# Mutating a nanobody against a SAM domain-containing protein

The target, a SAM domain-containing protein from Clupeocephala: MADLEINPKNKKQRTQLDDTAPSGLPVDENHFLSGNPAHWSVEEVCQFISSLQGCEDLASQFLSQEIDGQALMLLKEEHLMSTMNIKLGPALKICASINSLKD

The starting nanobody, numbered sequentially along its chain: QVQLQESGGGLVEAGGSLRLSCLGSGLIDSFSIMGWFRQAPGKEREFVASISKPDSFTNYADSVKGRFTISRDNAKNTVYLQMSSLKPEDTAVYYCAGLDYDGRSVWGQGTQVTVSS

This is the structural model for those sequences.
């Protein structure tokens, strides 16, 4: 039973378990990519993309385009497809994953 | 489910070095991101460092940048934390953790690092 590790309502928020992370990571989520996604560094964005099944190999393009959390929150399919040359399928998956962060 | 076991903790003098290891009971390829967290007495657990795959993007807490290096050796099924220039404030229990593709985290039981002044 690992339901505590999957806390989707709070994945963008701070943790509430026994070791709240002062480094901006929520304690009870203990996620590498928790906190406010809009404040992620480019490296954190790259780790996020690497965590998306089927999109792992695309993370280097986010590094080369210097996509940080603020930019990530503004991305749309047209940016991914036209500017970053990402195919429609992965582009839709990435956008869906970005939208789930905005809850 | 892959289990994680840390090793390499101990007592070290300030300014010294220590290498932590995190061994998986099964293939660590099941984790998209692996890394280290630490918890000092009376404090909350904090992020230390992480490494993703396949391109090995790393991230470090500001307090350890330039002193700690995370690395992964898939052939040995192990993630390492090389710690140098250790300070008394690095004293903590260090936990290895992995994030699977379902968003679940797996944690080791922790290894104690004590830095004497």
């Amino acid at each position: 039973m690992a339901d505590l590790e999957i806390n989707p309502k709070n994945k963008k928020q701070r943790t509430q378990l026994d070791d709240t992370a002062p480094s901006g990571l929520p304690v009870d989520e203990n996620h590498f990519l928790s906190g406010n996604p809009a404040h992620w560094s480019v490296e954190e964005v790259c780790q996020f993309i690497s965590s998306l099944q089927g999109c792992e190999d695309l993370a280097s393009q986010f590094l080369s385009q210097e996509i940080d959390g603020q930019a990530l929150m503004l991305l749309k399919e047209e940016h991914l497809m036209s500017t970053m040359n990402i195919k429609l399928g992965p582009a839709l998956k990435i956008c869906a994953s970005i939208n789930s962060l905005k809850d | 489910q892959v289990q994680l076991q840390e090793s390499g903790g101990g007592l070290v003098e300030a300014g010294g070095s220590l290498r932590l290891s995190c061994l998986g009971s099964g293939l660590i390829d099941s984790f998209s991101i692996m890394g280290w967290f630490r918890q000092a007495p009376g404090k909350e657990r904090e992020f230390v460092a992480s490494i993703s795959k396949p391109d090995s993007f790393t991230n470090y807490a500001d307090s350890v940048k330039g002193r700690f290096t995370i690395s992964r050796d898939n052939a040995k099924n192990t993630v390492y934390l090389q710690m140098s220039s250790l300070k008394p404030e690095d004293t903590a229990v260090y936990y290895c953790a992995g994030l699977d593709y379902d968003g679940r985290s797996v944690w080791g039981q922790g290894t104690q690092v004590t830095v004497s002044s």

All structures and binding effects here, however plausible, are computed predictions rather than measurements.

## 1. A97P and Y101R

In the nanobody's CDR3, A97 grazes target F32, while Y101 lies against target S51, Q53 and E56. Compared with the parent, here the starting design, the predicted outcome is a large loss.

The variant cannot be placed reliably on the target. Proline may distort the base of CDR3, or arginine may be a poor substitute for a flat ring. The parent is kept.

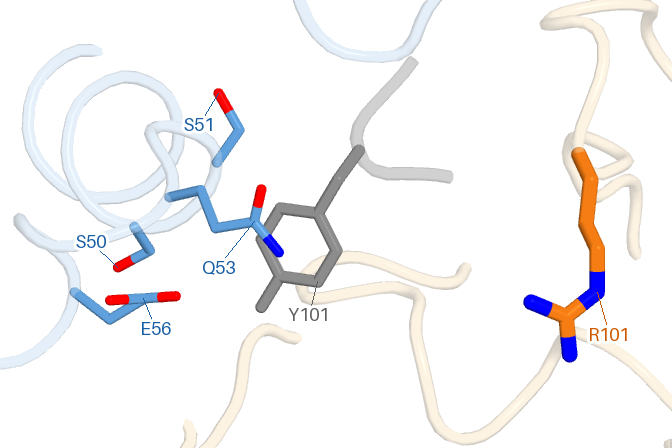
Y101R near target S50, S51, Q53 and E56, with the variant overlaid on the parent's pose; in close-ups, the old side chain is gray, the new one orange and the target blue. Only one of the repeated predictions is pictured each time, with dashes for its possible hydrogen bonds; the text goes by what most predictions agree on, which may be fewer bonds.

## 2. F57I and T58P

In CDR2, F57 rests on target C46, A59 and L63, and a backbone hydrogen bond links it to target Q47. T58 brushes target E43 and Q47. Relative to the parent, the mutations make the nanobody a poorer predicted binder.

No dependable pose emerges, and either mutation could be responsible. Neither is retained.

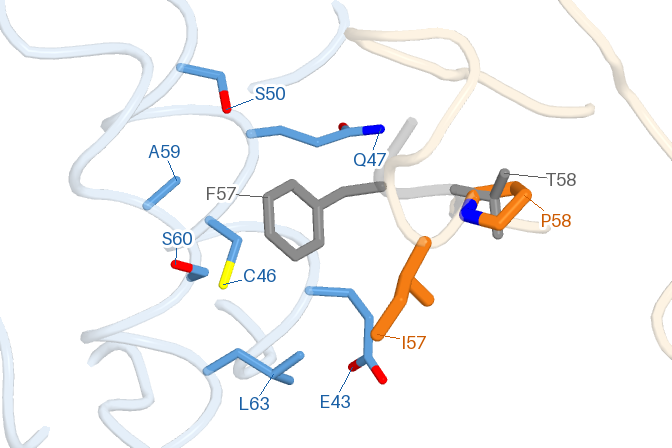
F57I and T58P overlaid on the parent's pose, near target C46, Q47, A59 and L63.

## 3. T58P

This variant changes only T58, with its light contacts to target E43 and Q47. The mutation leaves the nanobody a weaker binder in the model.

Proline keeps both contacts, but the pose moves. Its rigid ring and missing amide hydrogen probably disturb the backbone next to residue 57, which may also account for variant 2. T58 stays.

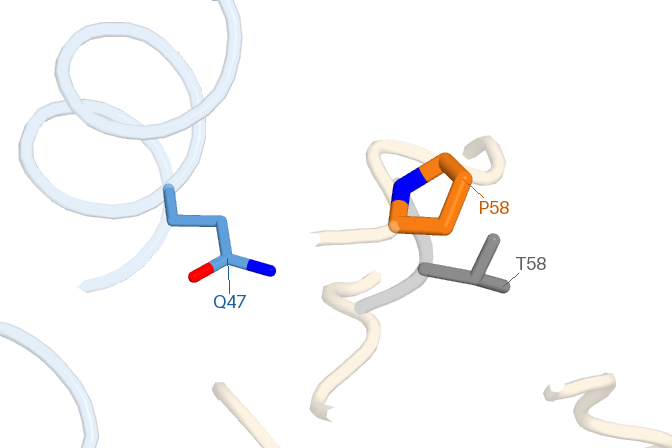
T58P beside target Q47.

## 4. S32Q and L99M

S32 in CDR1 sits against target S51, and L99 in CDR3 against target F32. For predicted binding, the pair is strongly detrimental.

The model finds no convincing complex. Both replacements are longer and more flexible, so either might overfill a close fit. The parent stands.

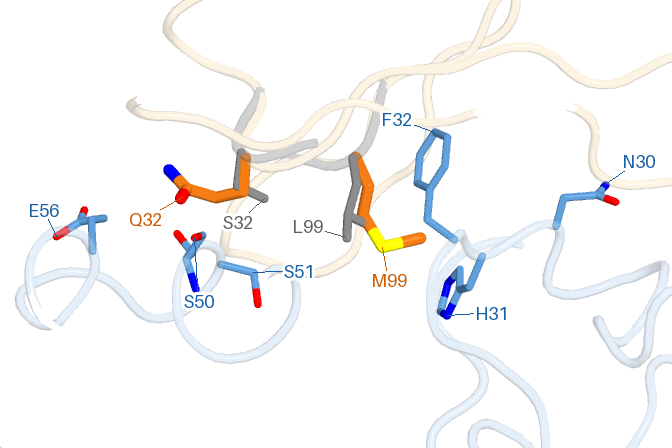
S32Q and L99M overlaid on the parent's pose, near target F32 and S51.

## 5. F57I and D102N

F57 contacts target C46, A59 and L63, whereas D102 in CDR3 has no lasting contact. With both mutations in place, predicted affinity rises.

In a shifted pose, I57 meets target E43 and C46 and keeps the backbone hydrogen bond to Q47. Nanobody K53 gains a backbone hydrogen bond to target S50, and nanobody N59 leaves target E44. Isoleucine may fit the helix more closely. N102 still makes no stable contact, but losing a negative charge could also help near this acidic surface. The variant becomes the parent.

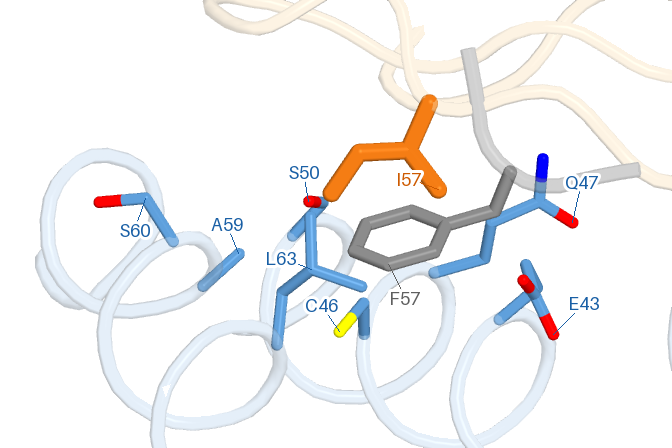
F57I among target E43, C46, Q47, A59 and L63.

## 6. Y101F and S105G

In CDR3, Y101 lies along target S51, Q53 and E56, and S105 grazes target H31. In the model, these mutations seem to hurt binding.

The pose shifts, F101 keeps target S51 and E56 but loses Q53, and G105 only skims target P26 and V27. Each mutation removes a hydroxyl, and either could matter on this polar surface. Both are discarded.

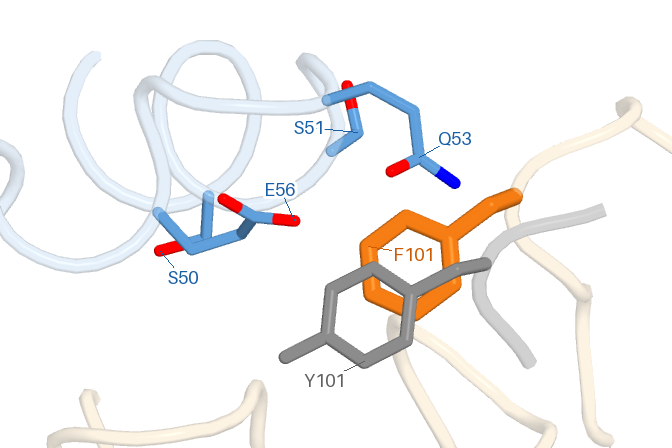
Y101F beside target S51, Q53 and E56.

## 7. S52L and I57N

Both CDR2 residues meet the same target helix: S52 at Q47, and I57 at E43, C46 and Q47. Against the parent, the computed binding outcome is a heavy loss.

The variant has no trustworthy pose. Leucine may crowd target Q47, and asparagine offers less nonpolar surface to target C46. The parent is unchanged.

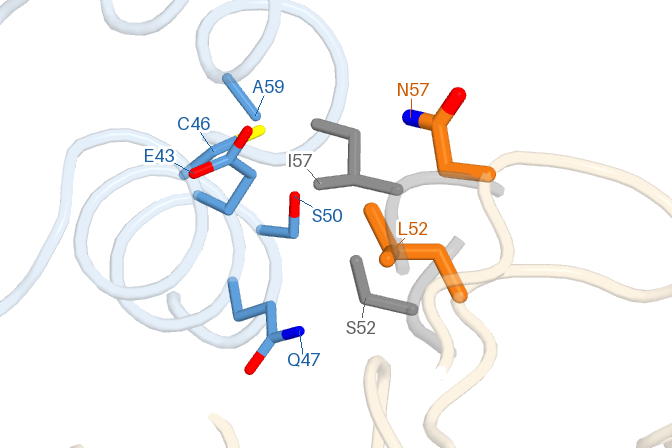
S52L and I57N near target E43, C46 and Q47.

## 8. I33T and D55I

I33 in CDR1 bridges target F32 and Q47, while D55 in CDR2 lightly touches target A59 and S60. Relative to the parent, the variant is expected to be a much poorer binder.

T33 keeps only target F32, and I55 settles against target S60. As the pose moves, target Q47 also loses its contact with nanobody S52 and its hydrogen bond with I57. This loosening around Q47 plausibly explains the drop, though either mutation could cause it. Neither is kept.

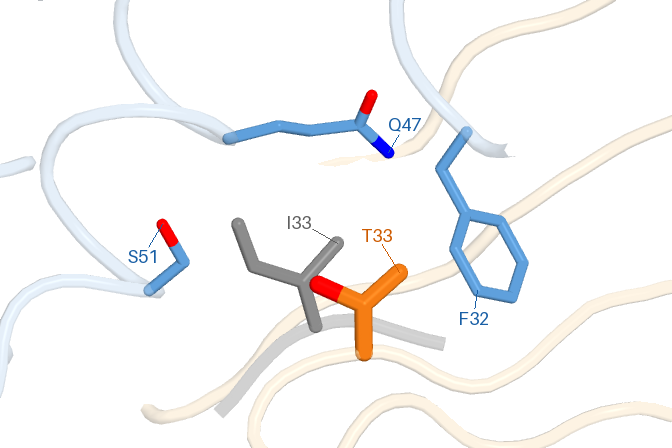
I33T near target F32, Q47 and S51.

## 9. I33Y and I51Y

I33 contacts target F32 and Q47, and I51 in CDR2 just reaches Q47. Two tyrosines leave the nanobody a far weaker predicted binder.

No reliable complex forms in the model. A ring may be too bulky at position 33, and position 51 usually faces into a nanobody's own fold, where room is limited. Both isoleucines remain.

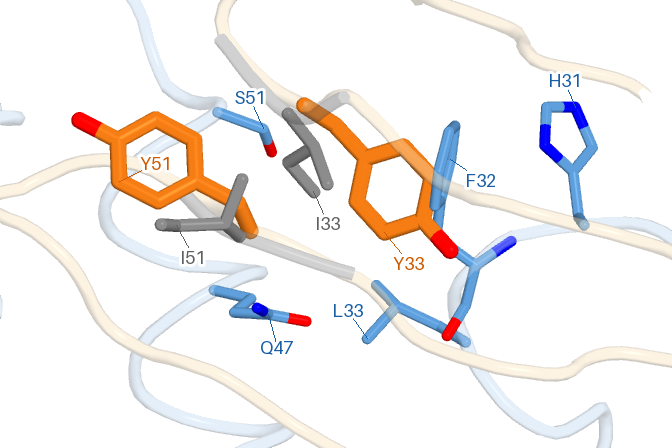
I33Y and I51Y overlaid on the parent's pose, near target F32, L33 and Q47.

## 10. S105T

S105 in CDR3 makes only a glancing contact with target H31. For modelled binding, threonine is beneficial.

The pose adjusts, and T105 forms a backbone-to-backbone hydrogen bond with target D28 and another hydrogen bond to the backbone of target E29. Threonine keeps the hydroxyl but adds a branch, which probably steadies CDR3 in a shape that pairs with this target loop. This single mutation joins the parent.

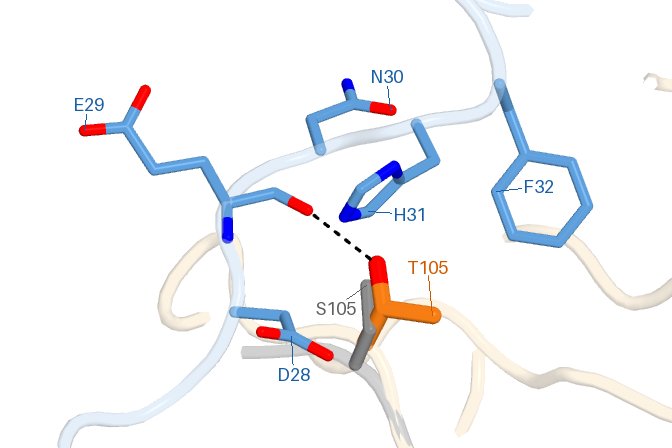
S105T along target D28 to F32, with the parent overlaid on the new pose.

## 11. G103Y

G103 in CDR3 shares a backbone-to-backbone hydrogen bond with target N30. When tyrosine takes its place, computed affinity falls.

Y103 lies against target S51 and hydrogen-bonds to it, including to its backbone, but the link to N30 disappears. Glycine permits backbone angles that other residues resist, and in this loop the new contacts apparently do not repay its loss. G103 is kept.

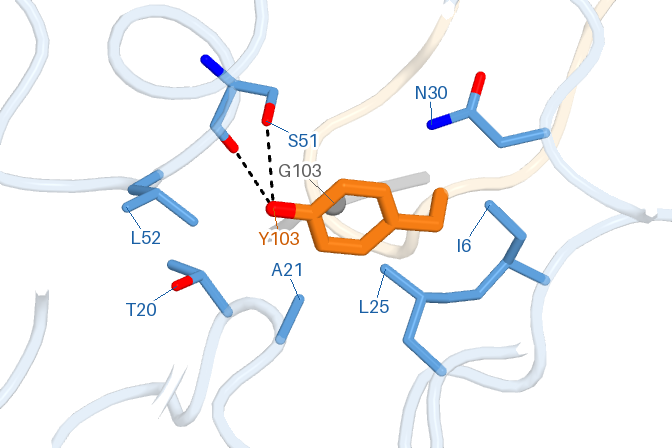
G103Y near target L25, N30, S51 and L52.

## 12. L99P and G103V

L99 now touches both N30 and F32 of the target, and G103 bonds to the N30 backbone. The mutations seem to hurt predicted binding severely.

The variant lacks a credible pose. Proline and valine both restrict the backbone, so either may keep CDR3 from following the target loop. The parent carries on.

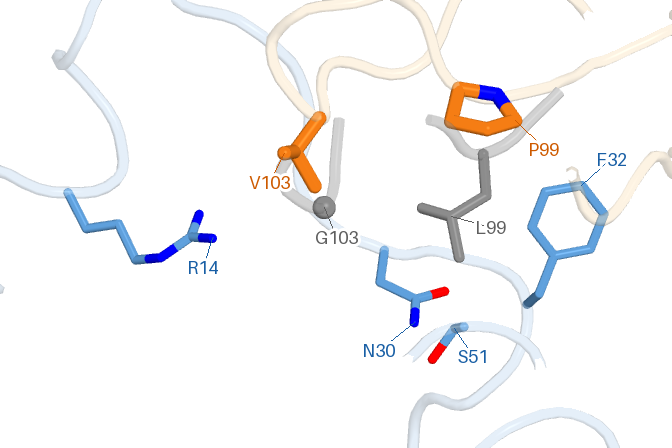
L99P and G103V overlaid on the parent's pose, near target N30, F32 and S51.

## 13. D55G and L99G

D55 skims target D57 and S60, while L99 covers target N30 and F32. With the parent as reference, the predicted outcome is a large loss.

The model cannot settle on a pose. Removing the leucine probably leaves a gap beside target F32, although extra flexibility in CDR2 may contribute. Neither glycine is adopted.

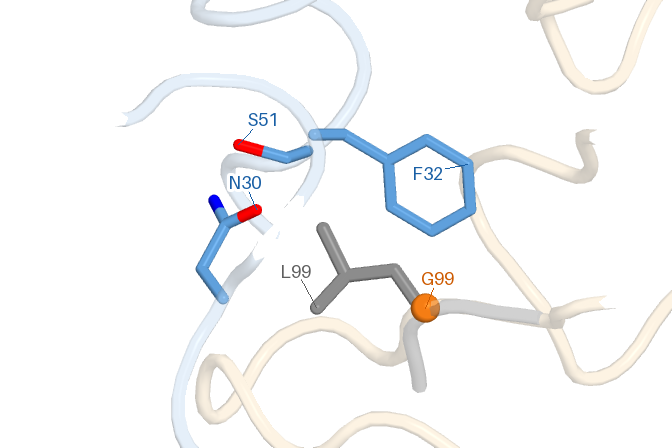
L99G overlaid on the parent's pose, near target N30, F32 and S51.

## 14. I33L and K53R

Nanobody I33 contacts target F32, L33 and Q47, and K53 in CDR2 brushes target S50 and E56. Relative to the parent, these mutations make a better predicted binder.

Both new residues keep the same partners. Nanobody S50 gains a backbone hydrogen bond to target Q47, while nanobody S52 loses contact with it. Leucine may fit more comfortably, or arginine may better complement target E56, but the contacts do not settle the question. Both pass into the parent.

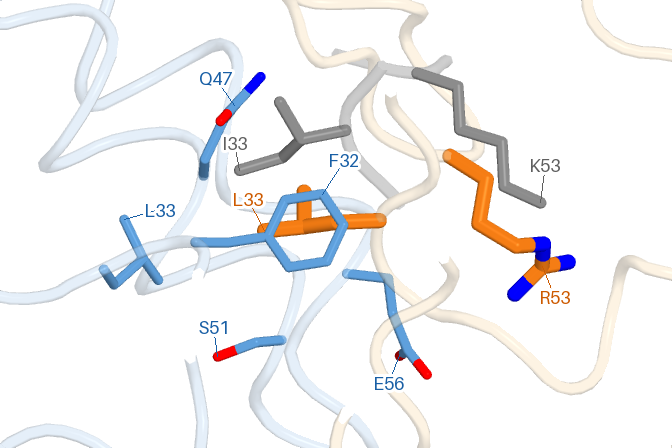
I33L and K53R near target F32, L33, Q47 and E56.

## 15. A97F and Y101W

A97 now sits against target F32. Y101 spans target S51, L52, Q53 and E56, with a hydrogen bond to E56. The larger residues leave the nanobody a much weaker binder in the model.

No pose can be trusted. Phenylalanine may collide with target F32, and tryptophan lacks the hydroxyl that probably engages E56. The parent is retained.

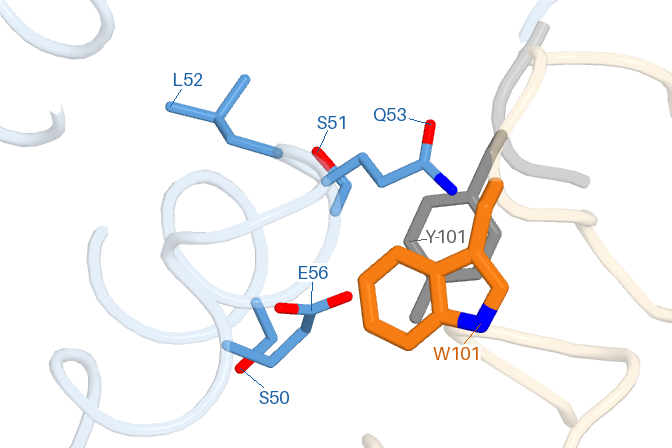
Y101W overlaid on the parent's pose, near target S51, L52, Q53 and E56.

## 16. P54V and G103Y

P54 in CDR2 rests against target E56, and G103 bonds to the backbone of target N30. For computed binding, the combination is highly detrimental.

The complex is no longer well defined. G103Y was unfavorable alone in an earlier parent, and losing the proline may also loosen the CDR2 turn. Both are set aside.

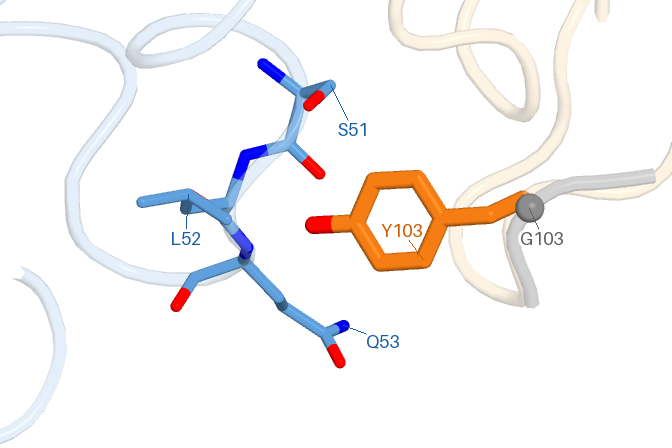
G103Y overlaid on the parent's pose, near target S51, L52 and Q53.

## 17. T105Q

T105 now lies against target H31 and hydrogen-bonds to the backbones of target E29 and H31. When glutamine replaces it, predicted affinity falls sharply.

Q105 loses these bonds and only grazes target F32. In the altered pose, nanobody L33 parts from target L33, and L99 from target N30. Glutamine is polar too, but probably too long to bond where a short hydroxyl side chain does. T105 stays.

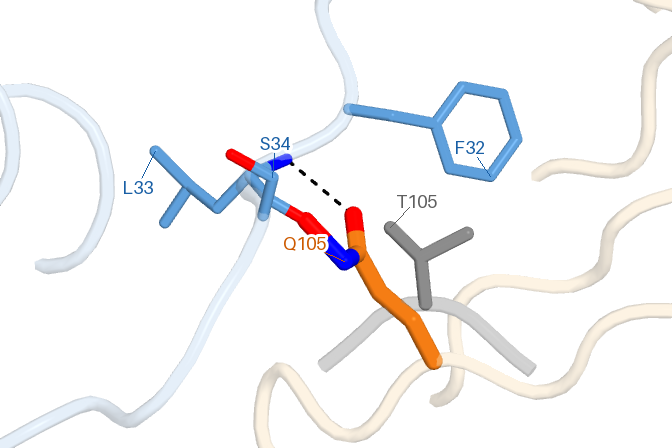
T105Q near target F32, L33 and S34, with the parent overlaid on the new pose.

## 18. F31I and G103Y

F31 in CDR1 has no persistent target contact, while G103 pairs with the backbone of target N30. In the model, the mutations seem to hurt binding greatly.

The variant finds no reliable placement. Contacts do not explain why the drop exceeds that of G103Y alone, though F31 might support the shape of CDR1. The parent is unchanged.

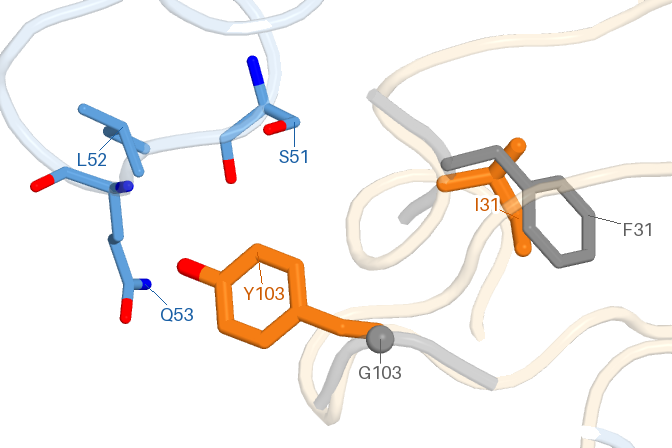
F31I and G103Y overlaid on the parent's pose, near target S51, L52 and Q53.

## 19. G103Y and R104N

G103 bonds to target N30, and its CDR3 neighbor R104 lies against target D28. Compared with the parent, the predicted binding outcome is about even.

Y103 contacts target G24, P26 and S51 and hydrogen-bonds to S51, while N104 has no stable partner. Gone are the G103 bond to N30 and the links from nanobody L33 to target L33, L99 to target N30, and T105 to target E29. Asparagine may let the loop accommodate tyrosine, so that gains balance losses, though the parent also differs from that of variant 11. The parent is kept.

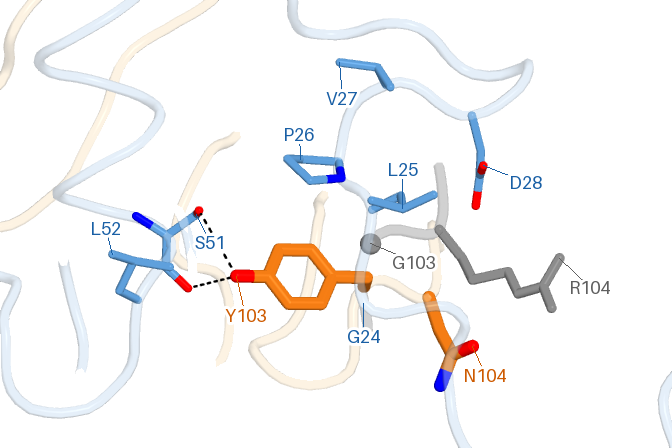
G103Y and R104N near target G24, P26, D28 and S51.

## The resulting design

Variant 14 is the best overall. It carries I33L, K53R, F57I, D102N and S105T, has a confidently modelled interface, and is predicted to bind far better than the starting nanobody.

Its sequence: QVQLQESGGGLVEAGGSLRLSCLGSGLIDSFSLMGWFRQAPGKEREFVASISRPDSITNYADSVKGRFTISRDNAKNTVYLQMSSLKPEDTAVYYCAGLDYNGRTVWGQGTQVTVSS

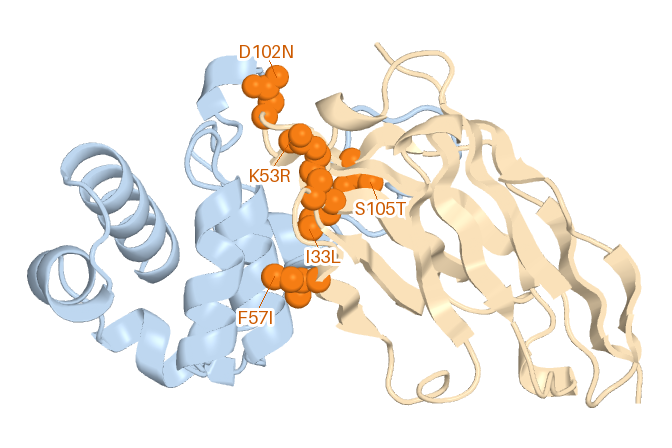
The final complex, with the target pale blue, the nanobody pale orange and side chains that differ from the start as orange spheres.

## What this target wants

The predictions favor a close nonpolar fit around target F32, supplied by nanobody L33, A97, L99 and framework F37. At the neighboring helix, they favor an aliphatic residue at nanobody position 57 against target C46, with hydrogen bonds from nanobody S50 and I57 to target Q47. Tyrosine at 101 suits target S51 to E56, offering both a ring and a hydroxyl.

Along the target loop from D28 to H31, the predictions favor backbone hydrogen bonding. Threonine at nanobody position 105 is the clearest single gain, and glycine at 103 is preferred, although tyrosine is tolerated alongside N104.

The predictions disfavor proline at nanobody position 58 and glutamine at 105. Variants with aromatic rings at 33 or 97, or with replacements for L99 or Y101, also fare poorly, though each includes a second mutation. Overall, the modelled gains come from modest changes that preserve the contacts with target F32 and Q47.